Engineer: The target is a JAB domain-containing protein from unclassified Caudoviricetes.

Target sequence: MRLVEVAPDLPQHTLDLLELMAICDAPFESCGVVLKDGSVCRYENVCDEPEHGFDATLEHDLEAVDIIWHSHPNGLQWPSRQDMPTIEEVTGYGHEIRWGIITPGGHINVYVMK

Starting antibody Fv, numbered sequentially along each chain: VH: QVQLVQSGAEVKKPGSSVKVSCKASGGTLKYTPVSWVRQAPGQGLEWMGWIYVTKGKTNYAQKFQGRVIITADESSNTAYMELNSLKSEDTAVYYCAKHRDPKLRISSGGNGHGLDIWGQGTMVTVSS VL: DIVLTQTPLSLPVSLGDQASISCRSSQSLLYGGGNNNLHWYLQKPGQSPKLLIYKASNRYSGVPDRFSGSGSGTDFTLKISRVEAEDLGVYFCSQYQFGYPYTFGAGTKLELK

Predicted starting complex, target first:
Amino acid sequence: MRLVEVAPDLPQHTLDLLELMAICDAPFESCGVVLKDGSVCRYENVCDEPEHGFDATLEHDLEAVDIIWHSHPNGLQWPSRQDMPTIEEVTGYGHEIRWGIITPGGHINVYVMK
Amino acid sequence: QVQLVQSGAEVKKPGSSVKVSCKASGGTLKYTPVSWVRQAPGQGLEWMGWIYVTKGKTNYAQKFQGRVIITADESSNTAYMELNSLKSEDTAVYYCAKHRDPKLRISSGGNGHGLDIWGQGTMVTVSS
Amino acid sequence: DIVLTQTPLSLPVSLGDQASISCRSSQSLLYGGGNNNLHWYLQKPGQSPKLLIYKASNRYSGVPDRFSGSGSGTDFTLKISRVEAEDLGVYFCSQYQFGYPYTFGAGTKLELK
């Protein structure tokens, strides 16, 4: 399995909300979901070192989720080595989830596991 | 809090099969794996496999591959473990156990939180 | 498979003693974000195992604060500051990462002298 970048295919208002959430939490990683109905939901990041990682409880039905996202305040545009275990686990359970990385400037890169 | 209740003790002959049930109450098995772990008399714990109930995905320990079948019925909130071609060394207490947190946690470090809720155990005795 | 080696295998104590149990892993259990995927269980006689400590140092809900876990990488320790009668039983360490088998240490029997 490997990550492949795909088009975000999201409306501008959704991109704007994601940017706002990432800015408000910087320098901490923000995290959340985009639901299949288009809603953007932010989760509380309870990671011990929130500048360098995220930990959150998923509060939505995974089958209702389009994208699981988090921010990289350091500018890394793709998932880190530390992000891969969760991506592999959720994919390994059989969920078809898109994975979003938000960097400074509010740009989102979206990936799928193939 | 979720509680796991297992089916009763069984006595089996070599070569036969056993199917142990594990019913959850007070919560759901949705979005978390259920593992099966056995303990032979006077021995340690041996992981057999897990099932992710929502998608029916399974993972079996290599030792049991080909002999164990783990299934689940989401509508009855019940997981099952079937062990085939029983031998005397399969005599053990069989536990079901839920992986911690019924909601899938999103973490940059992964979700290795242990087995937080265990069934009471099912003694399976294999003798001629 | 990741092998977990517990020492000692038997630990005789008097009530009120401090107890210390070691678990050594054949490879590092340290993952990103400072997380160690090492867990501790207590199995009292005739009972199912119960989770005590998850991710090396986090006490599970309802576990008394006399239990503490420490360590990182390959070397981990469970400590009981003042042993009570209800603490007697067999202690197991375990590890799990997705894509690898669950493995357990052989156990440490905490028993009265």

Analyst: All structures and binding changes here are computed predictions, not experimental observations.

Engineer: What happens with K to N at position 55, in heavy CDR-H2?

Analyst: That mutant comes out behind in the prediction. The lysine forms a salt bridge with target E63 and lies against Y93, G94 and H95. Asparagine, shorter and neutral, makes only a hydrogen bond to the Y93 backbone, apparently a poor trade here.

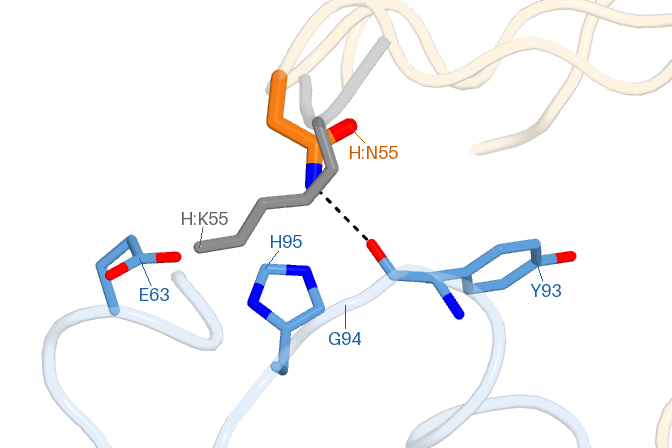
Heavy K to N at position 55, with the old side chain gray, the new one orange, and target E63, Y93, G94 and H95 blue. The close-ups each come from a single predicted structure, whose polar contacts are dashed; some don't hold up in repeat predictions, and the text doesn't count them.

Engineer: And F to N at position 98, in light CDR-L3?

Analyst: It also falls behind the starting design in the prediction. Phenylalanine covers target E88, E89, G92 and Y93. Asparagine keeps the glutamates, touches P85 and hydrogen-bonds to the E88 backbone, but leaves G92 and Y93, which probably suit a broad nonpolar ring better.

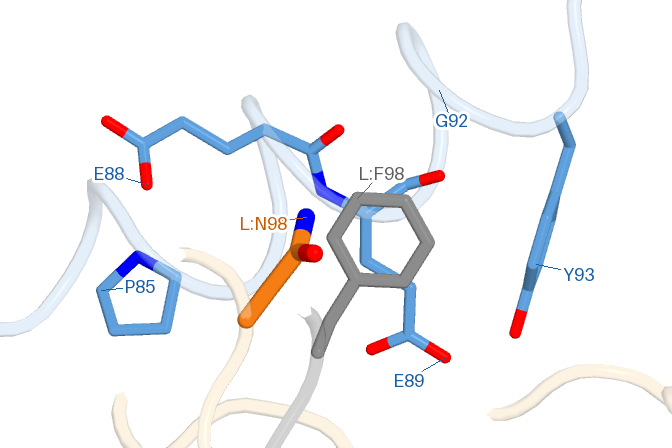
Light F to N at position 98, beside target P85, E88, E89, G92 and Y93.

Engineer: How about heavy Y to F at position 52 with heavy G to L at position 110?

Analyst: The prediction puts it far behind, with no reliable binding arrangement. Heavy Y52 rests against target Y93 and H95 and hydrogen-bonds to H95; phenylalanine lacks its hydroxyl. Leucine adds bulk where CDR-H3 skims target P85 and T86. Either could be responsible.

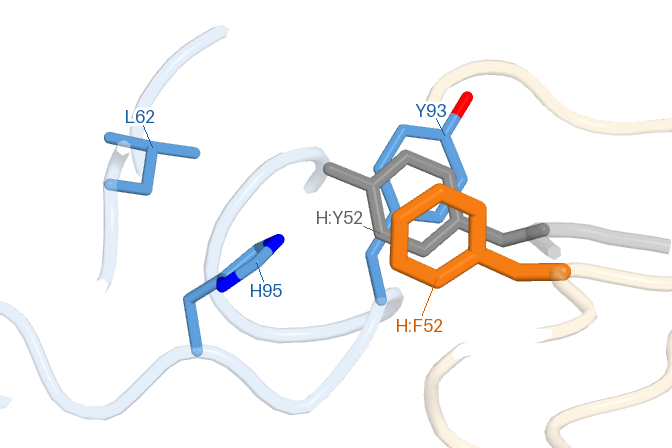
Heavy Y to F at position 52, near target L62, Y93 and H95.

Engineer: Suppose heavy Y to F at position 52 comes with light G to K at position 32, in CDR-L1?

Analyst: Again it comes out far behind in the prediction, and its placement is uncertain. Light G32 only grazes target Q82, so a long lysine might crowd that spot. The shared mutation casts suspicion on losing the hydroxyl, though neither mutant isolates it.

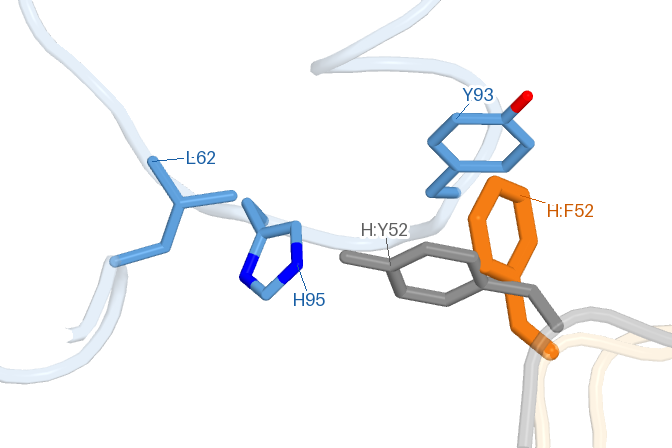
Heavy Y to F at position 52, with the mutant overlaid on the earlier design's pose, near target L62, Y93 and H95.

Engineer: What does L to W at position 104 do, in heavy CDR-H3?

Analyst: It comes out about level in the prediction, so the starting design stays. Tryptophan retains the backbone hydrogen bond to target L58 and contact with L62 and Y93, while adding packing against L58, E89 and V90. The loop gains hydrogen bonds elsewhere but loses some packing. More contact need not mean better predicted binding.

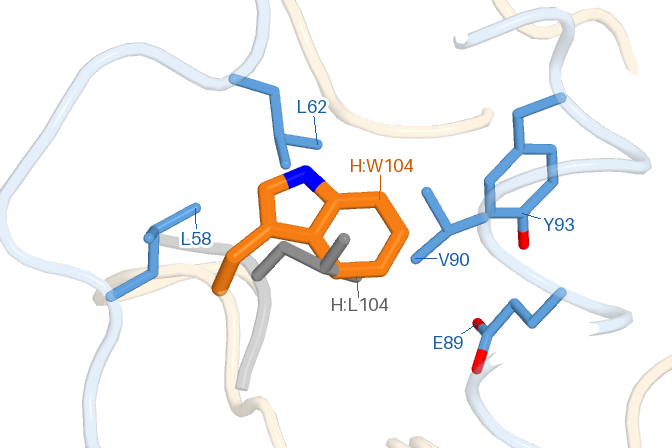
Heavy L to W at position 104, among target L58, L62, E89, V90 and Y93.

Engineer: What about heavy Y to W at position 52, heavy N to Y at position 111 and light F to Y at position 98?

Analyst: Together they land far behind in the prediction, without a dependable pose. Heavy Y52 and light F98 both meet target Y93, so enlarging both may crowd it. Heavy N111 only brushes target E89. The three effects cannot be separated.

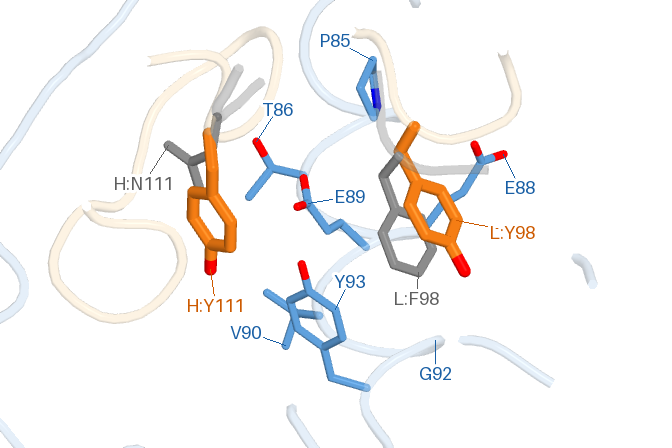
Light F to Y at position 98 and heavy N to Y at position 111, near target P85, T86, E88, E89, V90, G92 and Y93.

Engineer: And heavy K to L at position 103 with heavy N to Y at position 111?

Analyst: This pair comes out ahead in the prediction and becomes the best design so far. Lysine lay against target T57 and L58, whereas leucine meets L62, V90 and Y93, a largely nonpolar patch. Tyrosine rests on target T86 and E89, and neighboring heavy G110 gains a backbone hydrogen bond to T86. Better coverage of this helical surface plausibly helps, but the credit belongs to the pair.

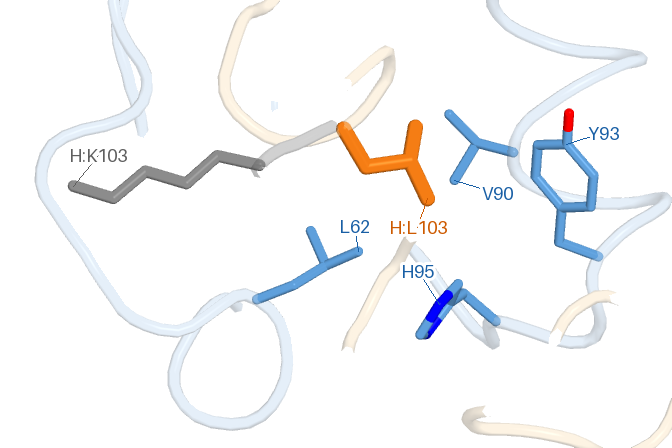
Heavy K to L at position 103, with the old binder overlaid on the new pose, near target L62, V90, Y93 and H95.

Engineer: On that design, what about heavy P to L at position 33, K to Q at position 57 and P to S at position 102?

Analyst: The mutant moves ahead in the prediction, and all three mutations carry forward. Leucine keeps proline's contact with target Y93 from CDR-H1. Glutamine stays against Y93 too and adds a hydrogen bond to the target G92 backbone. Serine has no lasting contact where proline grazed target E89 and Y93. The new bond may help, although a few contacts disappear elsewhere and no mutation is isolated.

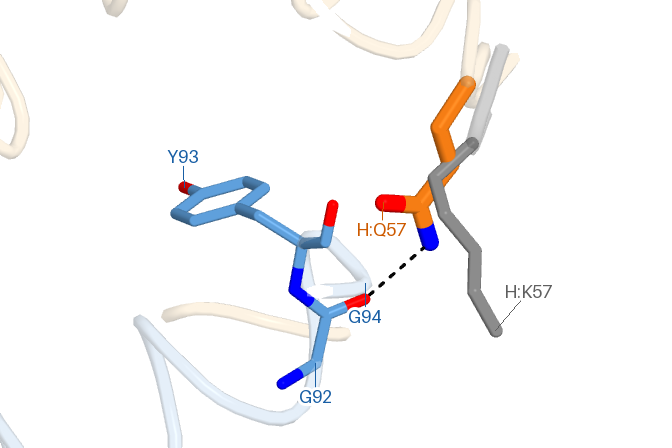
Heavy K to Q at position 57, beside target G92, Y93 and G94.

Engineer: How does heavy Y to N at position 31 fare?

Analyst: It comes out far behind the best design so far in the prediction. This CDR-H1 tyrosine spans target D61, L62, E63 and H95, hydrogen-bonding to E63 and the L62 backbone. Asparagine holds none of these steadily, suggesting that polarity cannot replace the ring's reach and surface.

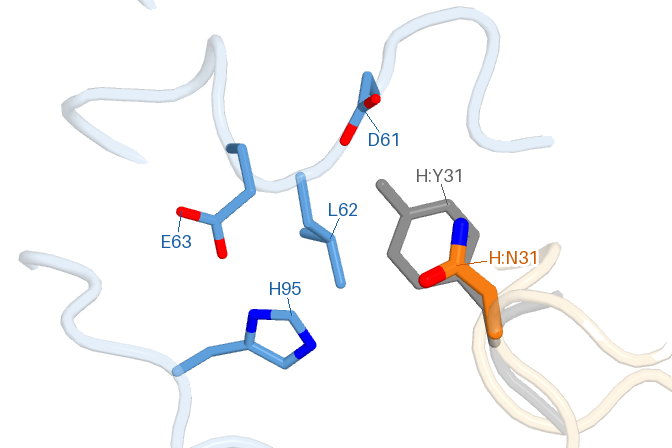
Heavy Y to N at position 31, near target D61, L62, E63 and H95.

Engineer: What of heavy K to H at position 55, G to M at position 110 and H to F at position 113?

Analyst: The prediction leaves it far behind and cannot place it with confidence. Before the mutations, heavy K55 touches target H95, heavy G110 bonds through its backbone to target T86, and heavy H113 hydrogen-bonds to target E89. Phenylalanine cannot make that last bond, and methionine may crowd the loop, but the cause is unresolved.

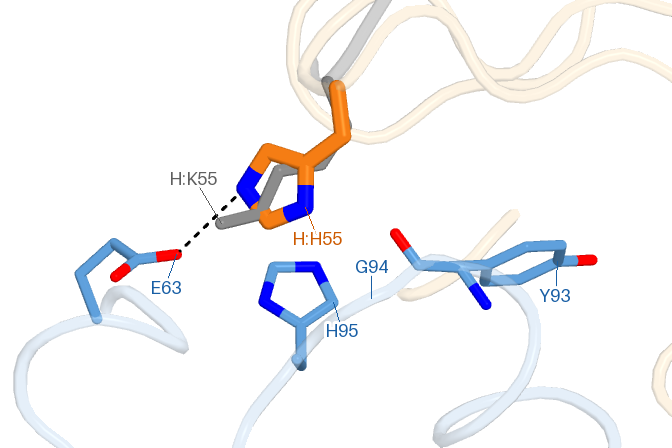
Heavy K to H at position 55, near target E63, Y93, G94 and H95.

Engineer: And heavy G to F at position 110 alone?

Analyst: That ends up far behind in the prediction. The ring reaches target P85 and E89, but the backbone hydrogen bond to T86 disappears, and heavy Y111 loses its contact with E89. Glycine probably lets the loop sit close to the helix, which would also fit the results with leucine and methionine here.

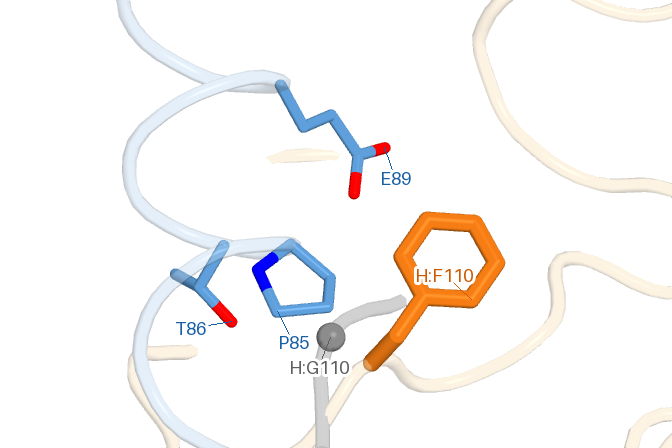
Heavy G to F at position 110, beside target P85, T86 and E89.

Engineer: What about heavy L to W at position 33 with heavy S to A at position 108?

Analyst: Far behind is where the prediction puts it, with no trustworthy pose. Tryptophan may be too large for leucine's place against target Y93. Heavy S108 touches target F54 and Q82 and bonds to the F54 backbone through both its backbone and its hydroxyl, which alanine lacks. Either change could matter.

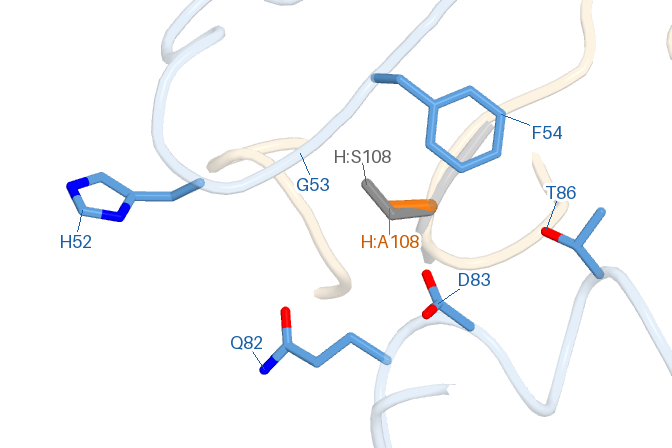
Heavy S to A at position 108, near target H52, G53, F54, Q82, D83 and T86.

Engineer: How does heavy Y to E at position 111 compare?

Analyst: This mutant trails far behind in the prediction. Tyrosine covers target T86, E89 and V90, while glutamate hardly reaches E89. Losing the ring and bringing a negative charge near that acidic residue are both likely costs.

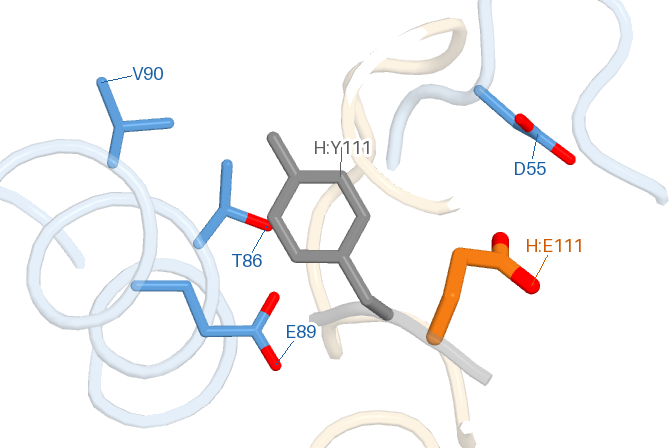
Heavy Y to E at position 111, near target D55, T86, E89 and V90.

Engineer: And heavy K to N at position 55 with heavy R to H at position 105?

Analyst: The prediction has it roughly even, so neither mutation is kept. Histidine replaces arginine's salt bridge to target D55 with a hydrogen bond. Asparagine trades contact with target H95 for a bond to the Y93 backbone. In this design heavy K55 has no salt bridge to target E63 to lose, perhaps explaining why asparagine seems less costly than before, though the second mutation clouds the comparison.

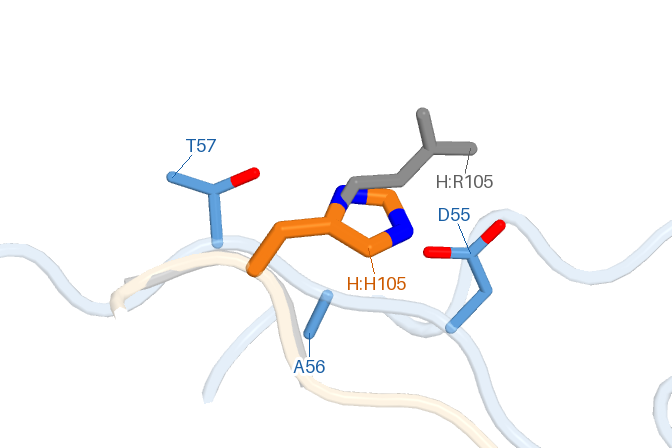
Heavy R to H at position 105, beside target D55, A56 and T57.

Engineer: What does heavy G to V at position 112 do?

Analyst: It comes out ahead in the prediction and is now the best design so far. Neither residue touches the target consistently, so direct contact does not explain it. Heavy I106 regains contact with target Y43, but it does that in some poorer mutants too. Valine might restrict CDR-H3 to a useful shape.

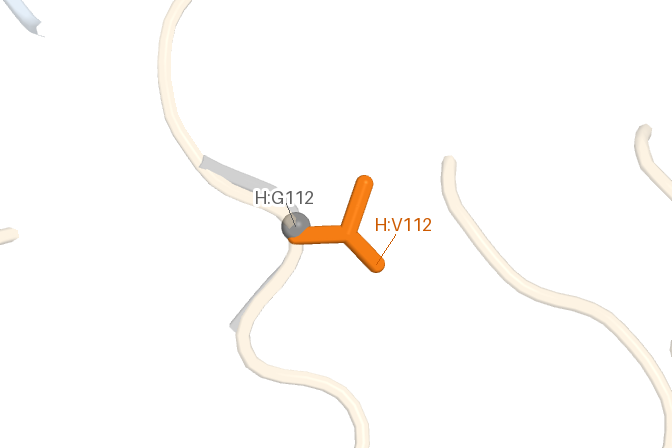
Heavy G to V at position 112, with no target residue close enough to show.

Engineer: What about heavy Y to N at position 31, L to G at position 104 and S to N at position 108?

Analyst: The combination drops behind in the prediction. Heavy N31 just grazes target L62, giving up tyrosine's hold on D61, L62 and H95. Heavy G104 keeps the backbone bond to target L58 but loses the packing there. Heavy N108 preserves the bonds to target F54 and also touches D83. The lost tyrosine is a likely contributor, given its earlier result alone.

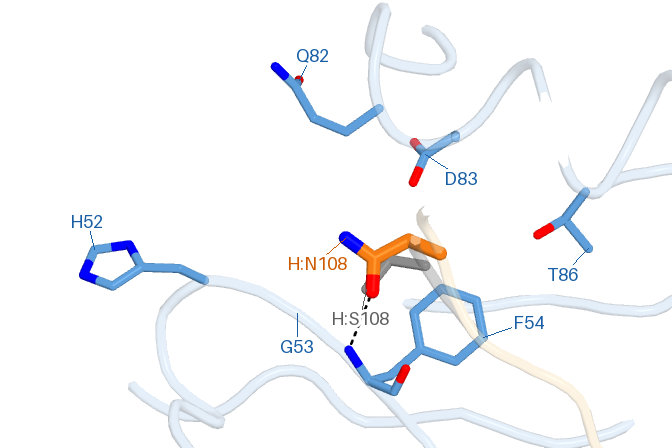
Heavy S to N at position 108, near target H52, G53, F54, Q82, D83 and T86.

Engineer: And heavy L to E at position 104, heavy I to Y at position 106 and light F to K at position 98?

Analyst: This comes out far behind in the prediction, and no convincing pose emerges. Heavy I106 nestles among target Y43, F54, A56, L58 and I68, where tyrosine may not fit. The other mutations put charges where nonpolar side chains met target L58 and the surface around Y93. Any of them could contribute.

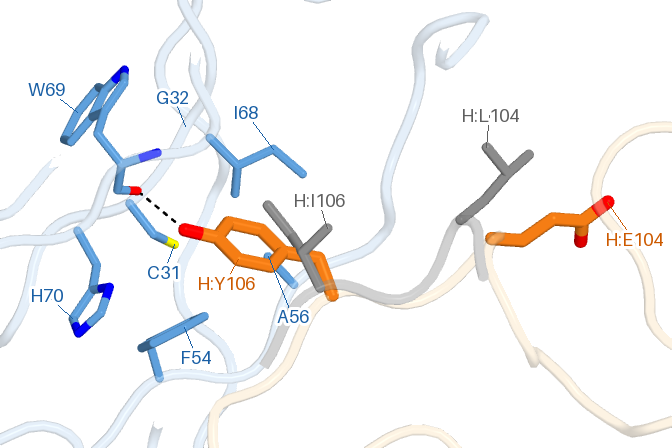
Heavy I to Y at position 106 and L to E at position 104, with target C31, G32, F54, A56, I68, W69 and H70.

Engineer: Which design is best overall?

Analyst: The one carrying heavy L33, Q57, S102, L103, Y111 and V112. It comes out far ahead of the start in the prediction, with a confidently modelled interface.

Its sequence is: VH: QVQLVQSGAEVKKPGSSVKVSCKASGGTLKYTLVSWVRQAPGQGLEWMGWIYVTKGQTNYAQKFQGRVIITADESSNTAYMELNSLKSEDTAVYYCAKHRDSLLRISSGGYVHGLDIWGQGTMVTVSS VL: DIVLTQTPLSLPVSLGDQASISCRSSQSLLYGGGNNNLHWYLQKPGQSPKLLIYKASNRYSGVPDRFSGSGSGTDFTLKISRVEAEDLGVYFCSQYQFGYPYTFGAGTKLELK

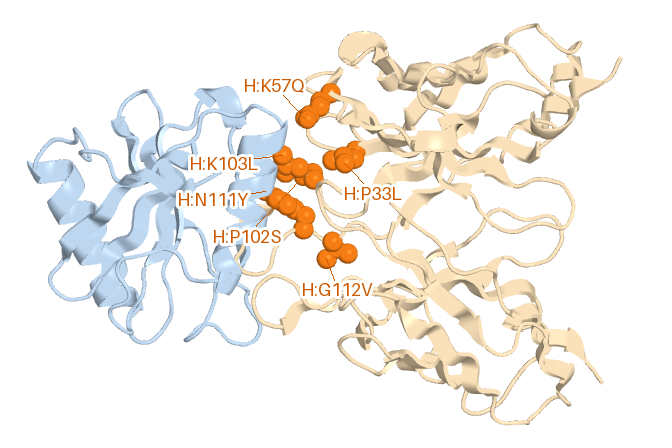
The final complex, with the target pale blue, the binder pale orange and side chains that differ from the start as orange spheres.

Engineer: So what does this target want from a binder?

Analyst: The predictions favor a CDR-H3 that pairs its backbone with target F54, A56 and L58, through heavy S108, I106 and L104, while I106 fills the neighboring hydrophobic pocket. Along the target helix, they favor glycine at heavy 110 to approach T86 and an aromatic ring at heavy 111 over T86, E89 and V90.

Target Y93 is a hub for nonpolar and aromatic contact from heavy L33, W50, Y52 and L103 and light F98, with heavy Q57 bonding to the adjacent G92 backbone. Heavy Y31 supplies a large ring against target D61, L62 and H95. Heavy K30, K55 and R105 complement target D61, E63 and D55, although the latter two seem replaceable together.

The predictions argue against bulk at heavy 110, negative charge at heavy 111, and swapping the rings at heavy 31 or light 98 for a small polar group. Replacing heavy Y52 or enlarging heavy I106 also looks risky, though that evidence comes only from combined mutations.